The target is a putative lysozyme, or possibly one domain of it. Its binding site is a mostly helical surface, mixing hydrophobic and charged side chains, with loops and a strand alongside.

Target sequence: MSKYLISIEDSIKDILSTPIGSRVMLPQYGSRLFELIDRRVNDEFRADLSYFVIEAVQRWEKRVQIDEVKLISLRDHKLSFKILLTNGKEIGVEI

Starting nanobody (VHH): QVQLQESGGGLVQAGGSLRLSCAASGNIDSILSMGWYRQAPGKEREFVAAIFEGGLTLYADSVKGRFTISRDNAKNTVYLQMNSLKPEDTAVYYCASNRGDYWGQGTQVTVSS

Modelled complex:
């Protein structure tokens, strides 16, 4: 039973890399992170990054809670950040 | 619908402190984050601080180390403790839910030199 569960890391990466509306059978699935790609990096950008990550993960991945989201870079239309989970694990994500 | 009510603004001398409150009512189960924004005369509204349902806090660089956002879940109230206030902090402070889905009416903070 438990061996058939998607890993938490793989689940989070799938959620965050999927634009909301892009899955025909489940259009609410995914994240709003793609709204950030063309935005200027400032304090509000960092707050919105955290909001969009937490919104998506909290909705679709119930096994964990997010402790922190930290921007690494936004370059060449690639958004890179780290997620620290309350269980102490870090997940690097690039969209 | 969410209703937000700010309080705690006023006039204070530079170096002083104020504590703002924002009480939320209505459909509060829909709130993922609560935050503070401010708007000084002639300037655009800017982000100040936010607190998430899970306890994560975020701050604008200009207020880090001086302002602390916190929440009392039993009262559905968010606080902004503002220490070491500067004249540059003079603004109307607005409480917002979910990045601005709902806004309070604002409370004036005036810091005199």
């Amino acid at each position: 039973m438990s061996k058939y569960l998607i890993s938490i890391e793989d689940s989070i990466k799938d959620i965050l890399s999927t634009p909301i509306g892009s899955r025909v059978m489940l259009p609410q699935y995914g994240s709003r992170l793609f709204e950030l790609i063309d935005r200027r990096v400032n304090d509000e950008f960092r707050a919105d990054l955290s909001y969009f990550v937490i919104e998506a993960v909290q909705r679709w991945e119930k096994r964990v809670q997010i402790d922190e989201v930290k921007l690494i870079s936004l370059r060449d239309h690639k958004l890179s950040f780290k997620i620290l989970l309350t269980n102490g694990k870090e997940i690097g994500v690039e969209i | 619908q969410v209703q937000l009510q700010e309080s705690g603004g006023g006039l204070v001398q530079a170096g002083g402190s104020l504590r703002l409150s924002c009480a939320a009512s209505g459909n509060i189960d829909s709130i993922l984050s609560m935050g503070w924004y401010r708007q000084a005369p002639g300037k655009e509204r800017e982000f100040v601080a936010a607190i998430f349902e899970g306890g994560l806090t975020l701050y604008a660089d200009s207020v880090k180390g001086r302002f602390t956002i916190s929440r009392d879940n039993a009262k559905n109230t968010v606080y902004l403790q503002m220490n070491s206030l500067k004249p540059e902090d003079t603004a109307v402070y607005y409480c917002a839910s979910n990045r601005g889905d709902y806004w309070g009416q604002g409370t004036q903070v005036t810091v005199s030199s």

All structures and binding effects described here are predictions, and none has been measured. Residues are numbered sequentially along each chain, without an antibody numbering scheme.

At the start, binder L32 and S33 in CDR1, F52 in CDR2, and N98 and R99 in CDR3 gather around target Y51. Other CDR2 residues reach target A47, Q58 and E68, while the framework lies against target D43, E44 and A47. Each trial is compared with the best design so far, called the current lead.

Problem 1. By your best estimate, does E53N strengthen, weaken or preserve binding?

Solution. It strengthens binding, by this prediction, and joins the current lead. Binder E53 in CDR2 hydrogen-bonds to target Q58, whereas N53 has no consistent partner in this model, so the contacts do not explain the gain. Shedding a negative charge may help against a site rich in acidic residues.

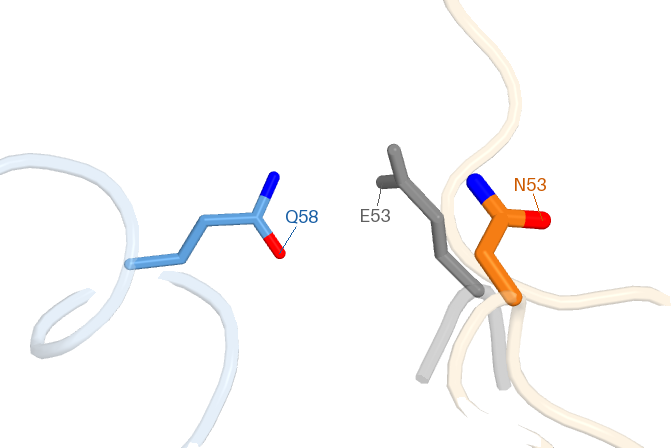
E53N beside target Q58, with the old side chain gray, the new one orange and target residues blue. These views use one predicted model apiece and draw its polar contacts as dashes; only those that persist from model to model count as bonds in the text.

Problem 2. If the current lead acquires L32V+S33R+F52Y, which way does binding move?

Solution. Sharply downward, as predicted, so the current lead stays. All three original residues touch target Y51, with binder L32 also reaching target I54 and E55, and binder F52 reaching target S50 and I54. The variant cannot be placed reliably. Packing around the tyrosine may be disrupted, but no single substitution can be blamed.

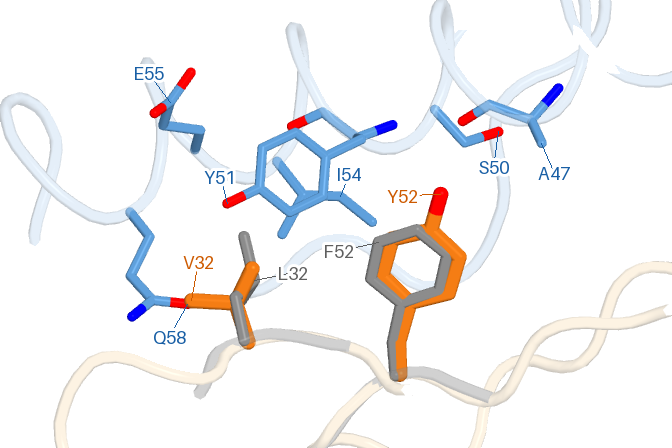
F52Y and L32V overlaid on the earlier pose, near target S50, Y51, I54 and E55.

Problem 3. What does F52R do to the interaction?

Solution. It is predicted to loosen it greatly, and is discarded. Binder F52 rests against target S50, Y51 and I54, while the arginine variant has no dependable binding geometry. A flexible, charged side chain probably makes a poor replacement for a ring on this largely hydrophobic patch.

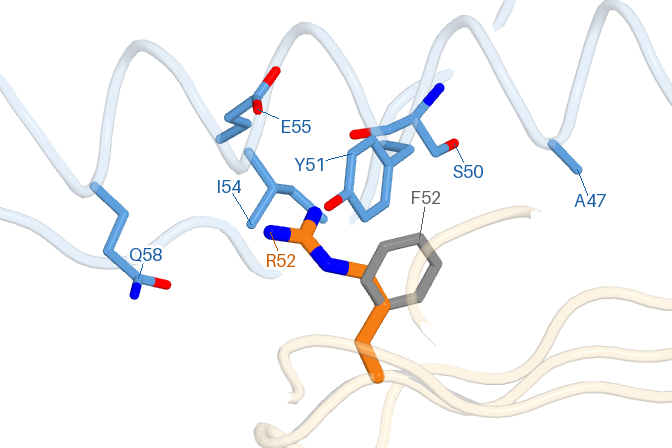
F52R overlaid on the earlier pose, near target S50, Y51 and I54.

Problem 4. L32I+G54N+R99G: keep or toss?

Solution. Toss; predicted binding is far worse. Binder I32 retains target Y51 and E55 but loses I54, and binder N54 adds a hydrogen bond to the backbone of target I66. Removing the binder's R99 side chain erases a salt bridge to target D48 and packing against target D48, Y51 and F52. Binder S33 also loses target Y51. The missing arginine is a plausible cause, though this trial does not isolate it.

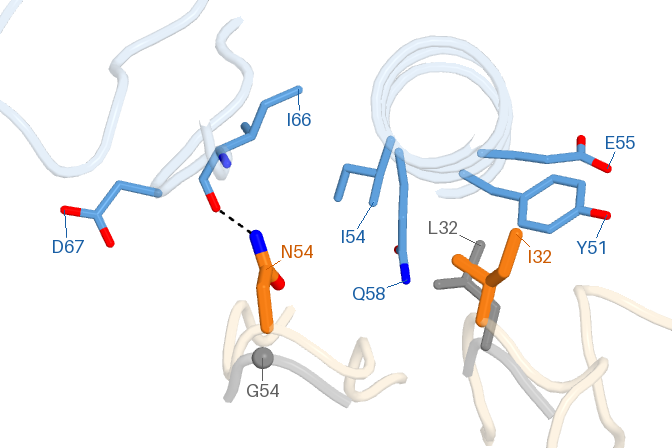
L32I and G54N with target Y51, I54, E55 and I66.

Problem 5. Would you expect N98S to strengthen, weaken or preserve binding?

Solution. It weakens binding, by this estimate, so N98 stays. Both asparagine and serine touch target Y51 from CDR3, leaving no obvious explanation in the contacts. The shorter serine may cover the ring less well.

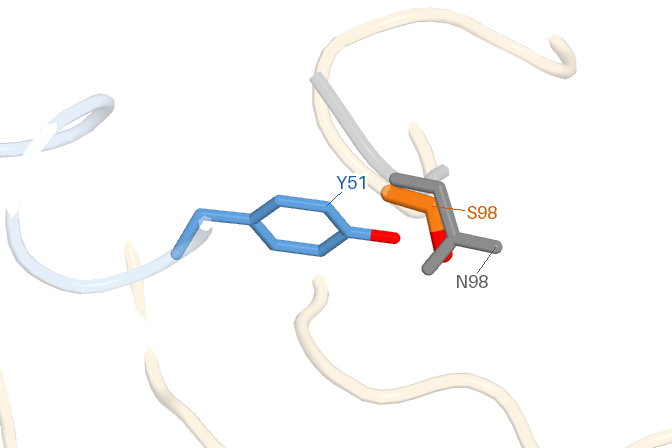
N98S beside target Y51.

Problem 6. Suppose the current lead takes on L56M. Where does binding go?

Solution. Probably nowhere; the prediction is about level, and L56 is retained. In the current lead, this CDR2 leucine only grazes target S50, I54 and D67. Methionine rests against target E68, but that contact apparently brings little net benefit.

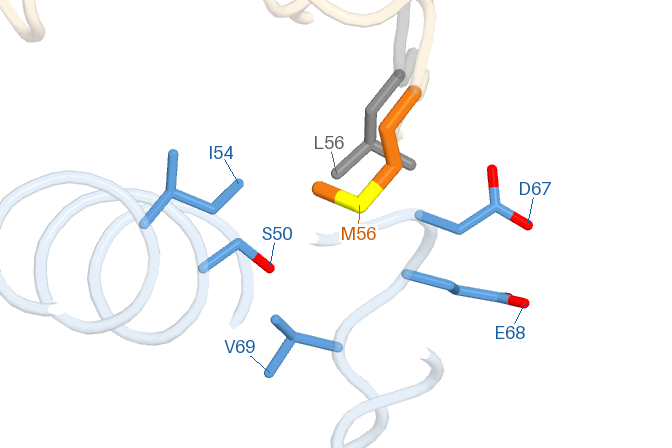
L56M with target S50, I54, D67 and E68.

Problem 7. How does R99Y affect the interaction?

Solution. It greatly loosens the modelled interaction and is dropped. Binder R99 pairs with target D48 and lies along target Y51 and F52, although it also sits near the positive target residues R32 and R39. The tyrosine variant yields no trustworthy pose, suggesting that arginine's salt bridge and fit outweigh any repulsion.

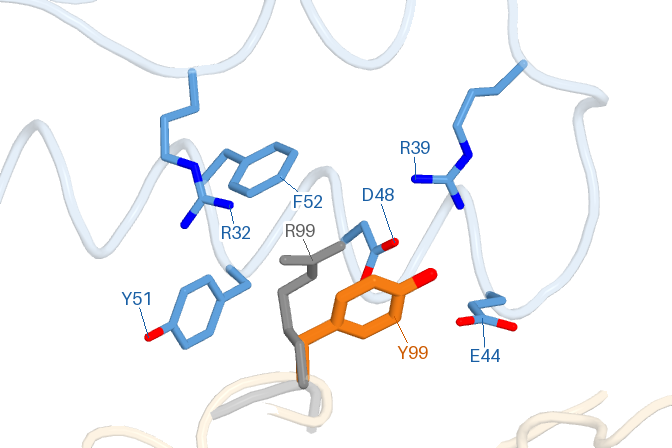
R99Y overlaid on the earlier pose, near target R32, R39, D48, Y51 and F52.

Problem 8. Is R99L one to keep or toss?

Solution. Toss; computed binding worsens greatly. Leucine still packs against target D48 and Y51 and adds target A47, but the salt bridge and the contact with target F52 disappear. Binder S33 also loses target Y51. Hydrophobic packing alone seems unable to replace the charge pair.

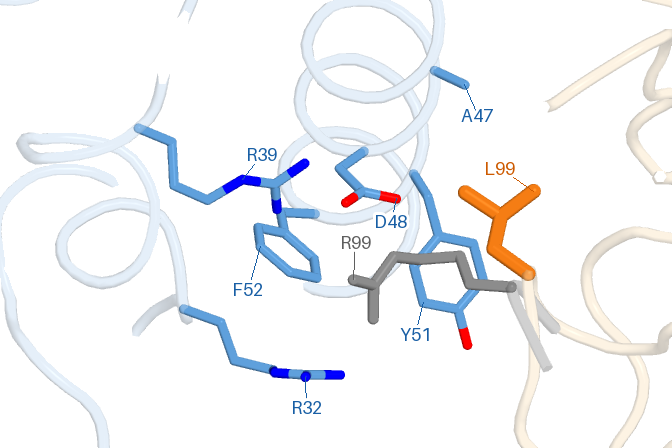
R99L with target A47, D48, Y51 and F52.

Problem 9. What is your estimate for L32F: stronger, weaker or unchanged binding?

Solution. Much weaker, by this prediction, so the current lead stands. Binder L32 fits against target Y51, I54 and E55, whereas the phenylalanine variant has no reliable placement. The larger, rigid ring may not fit the available space.

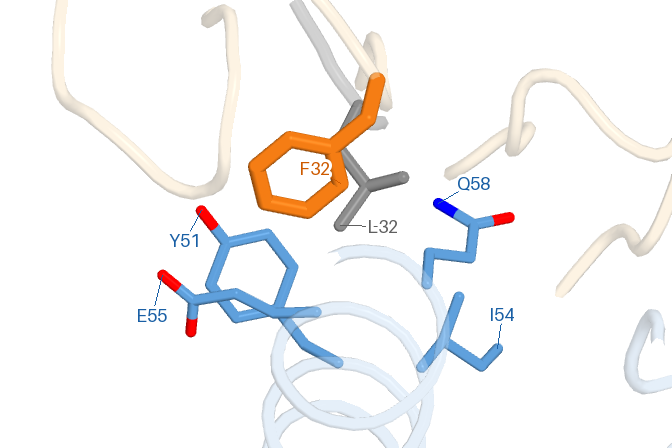
L32F with target Y51, I54, E55 and Q58.

Problem 10. With S33D in the current lead, which direction would binding move?

Solution. Steeply downward, the prediction says, and it is set aside. Binder S33 sits against target Y51, and with aspartate the complex becomes uncertain. Burying a negative charge beside an aromatic ring is probably costly.

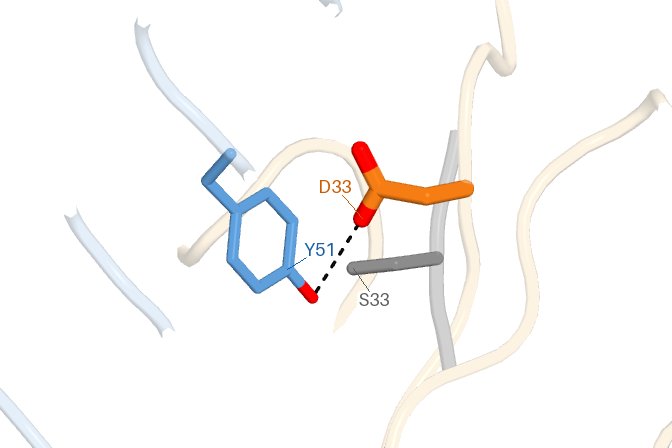
S33D beside target Y51.

Problem 11. What does S33L+Y59R+R99L do to the interaction?

Solution. It loosens the predicted interaction and is not carried forward. Binder L33 maintains contact with target Y51. In CDR2, Y59 skims target D43, while R59 finds no lasting partner. Binder L99 preserves packing against target D48, Y51 and F52 but lacks the salt bridge. The setback is smaller than with R99L alone, hinting that one or both accompanying substitutions partly compensate.

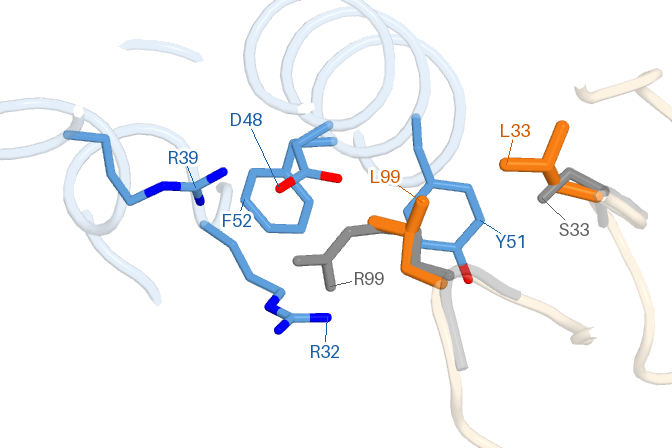
R99L and S33L with target D48, Y51 and F52.

Problem 12. N98Y: keep or toss, as far as binding goes?

Solution. Toss; expected binding falls sharply. Binder N98 touches target Y51, but the tyrosine variant cannot be positioned with confidence. Since serine also falls short, this spot may favor asparagine's intermediate size and polar amide.

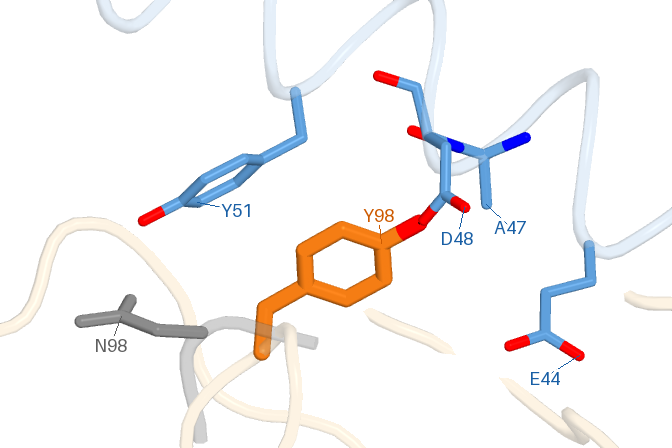
N98Y with target E44, A47, D48 and Y51.

Problem 13. Do you estimate that I28T+L32I+S33A strengthens, weakens or preserves binding?

Solution. It strengthens predicted binding, and all three CDR1 substitutions enter the current lead. Binder position 28 has no persistent target contact before or after. Binder I32 holds target Y51 and E55 while giving up I54, and binder A33 only brushes the target Y51 that serine packed against. These contacts do not explain the gain. The loop may sit more comfortably, but no substitution earns individual credit.

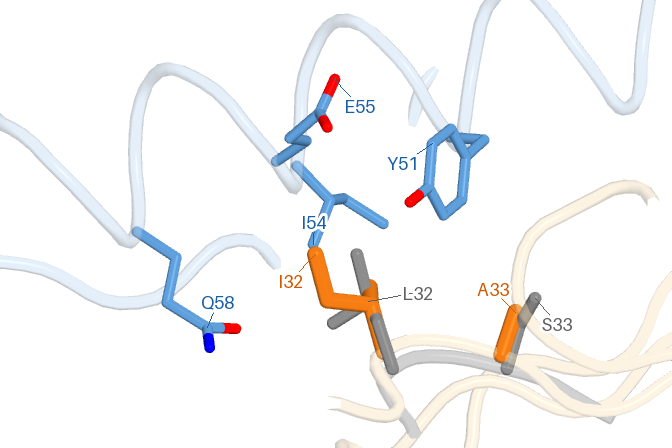
L32I and S33A with target Y51, I54, E55 and Q58.

Problem 14. If N53Y+L58P+N98D is introduced, which way does binding move?

Solution. Far downward, as modelled, leaving the current lead unchanged. In that design, binder N53 now hydrogen-bonds to target Q58, binder L58 touches target A47, and binder N98 touches target Y51. The variant has no convincing pose. Proline could distort the backbone, aspartate could repel the acidic surface, or tyrosine could forfeit the hydrogen bond; the trial cannot separate these possibilities.

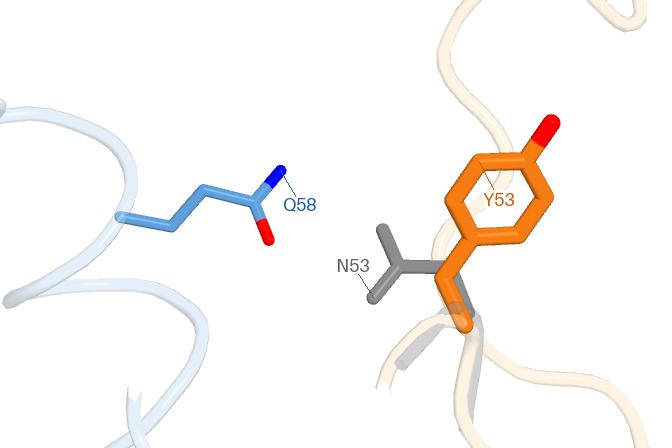
N53Y overlaid on the earlier pose, beside target Q58.

Problem 15. What does R99Y do to the interaction now that CDR1 has changed?

Solution. It again loosens it greatly in the prediction, so R99 remains. Arginine still bridges to target D48 and packs against target Y51 and F52, while tyrosine leaves the binding geometry unresolved. The revised CDR1 apparently does not reduce the dependence on arginine.

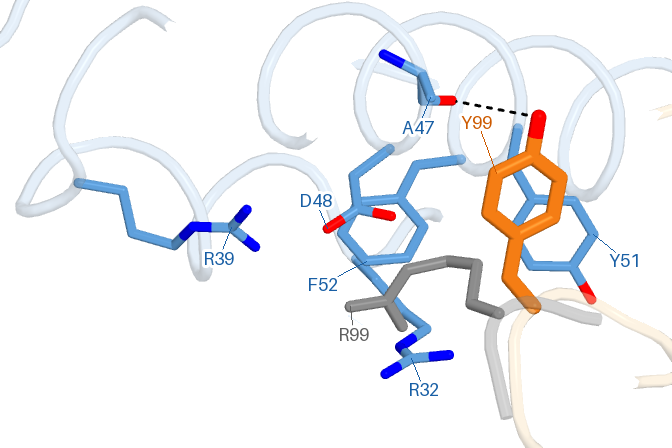
R99Y with target R32, R39, D48, Y51 and F52.

Problem 16. G54N by itself: keep or toss?

Solution. Keep; predicted binding improves, and the variant becomes the current lead. Binder G54 makes no sustained target contact, whereas asparagine hydrogen-bonds to the backbone of target I66, plausibly giving CDR2 another anchor. The same bond appears in trial 4, where the loss of R99 probably masks its benefit.

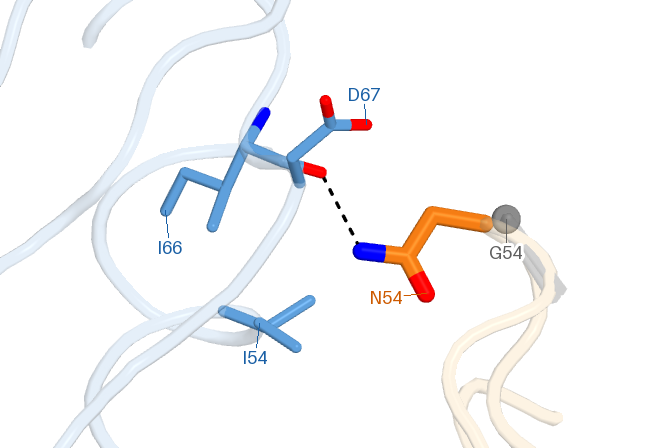
G54N with target I54, I66 and D67.

Problem 17. By your estimate, does I32P strengthen, weaken or preserve binding?

Solution. It weakens computed binding severely and is rejected. Binder I32 lies against target Y51 and E55, and proline holds neither. The hydrogen bond from binder N53 to target Q58 also vanishes, suggesting that proline's backbone constraint has effects beyond CDR1.

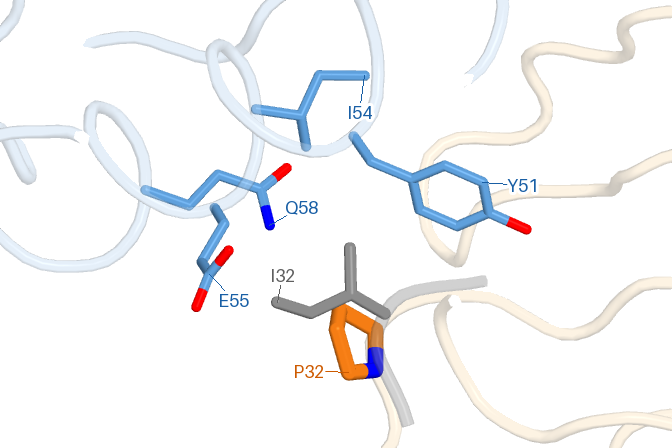
I32P with target Y51, I54, E55 and Q58.

Problem 18. Were the current lead to acquire N53L+N54Q+L58F, where would binding go?

Solution. Downward, by this prediction, so the set is not adopted. Binder L53 loses the hydrogen bond to target Q58. Binder Q54 keeps the bond to the target I66 backbone and adds packing against target D67. Binder F58 extends from target A47 to D43, R46 and S50. Elsewhere, binder I32 gains target I54, but binder A33 and A60 lose target Y51 and D43, respectively. The new contacts may come at the expense of overall fit, with no one substitution shown to be responsible.

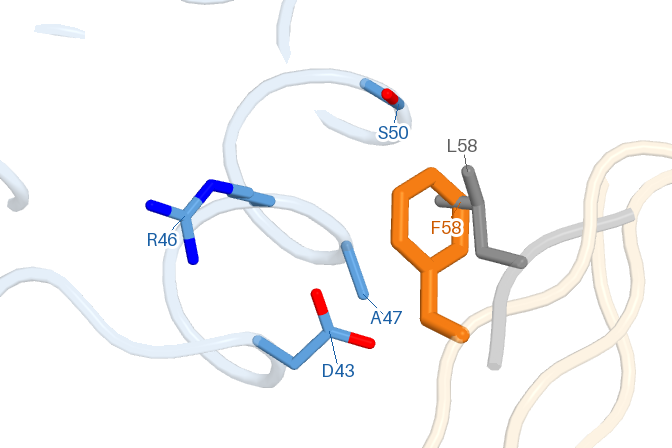
L58F with target D43, R46, A47 and S50.

The best design overall carries I28T+L32I+S33A+E53N+G54N. It is predicted to bind far better than the starting nanobody, and its interface is modelled with confidence.

Final sequence: QVQLQESGGGLVQAGGSLRLSCAASGNTDSIIAMGWYRQAPGKEREFVAAIFNNGLTLYADSVKGRFTISRDNAKNTVYLQMNSLKPEDTAVYYCASNRGDYWGQGTQVTVSS

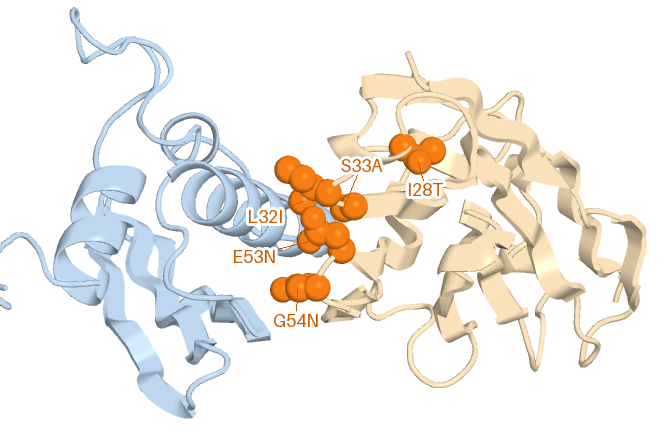
The whole final complex, with the target pale blue, the binder pale orange and side chains that differ from the start as orange spheres.

The predictions favor a binder that fits closely around target Y51. That means a branched aliphatic residue at binder position 32, a small neutral one at 33, phenylalanine at 52 and asparagine at 98. They strongly favor arginine at 99, which combines packing against target Y51 and F52 with a salt bridge to target D48.

Beside this core, they favor asparagines at binder positions 53 and 54, hydrogen-bonded in the final model to target Q58 and the target I66 backbone. Binder position 56 accepts leucine or methionine. Binder L58 covers target A47, and framework residues F47, A60 and D61 meet the area around target D43, though none of these four is tested alone.

The changes to avoid, according to the predictions, are phenylalanine or proline at binder position 32, aspartate at 33, arginine at 52, serine or tyrosine at 98, and giving up the salt bridge at 99 for hydrophobic or aromatic bulk.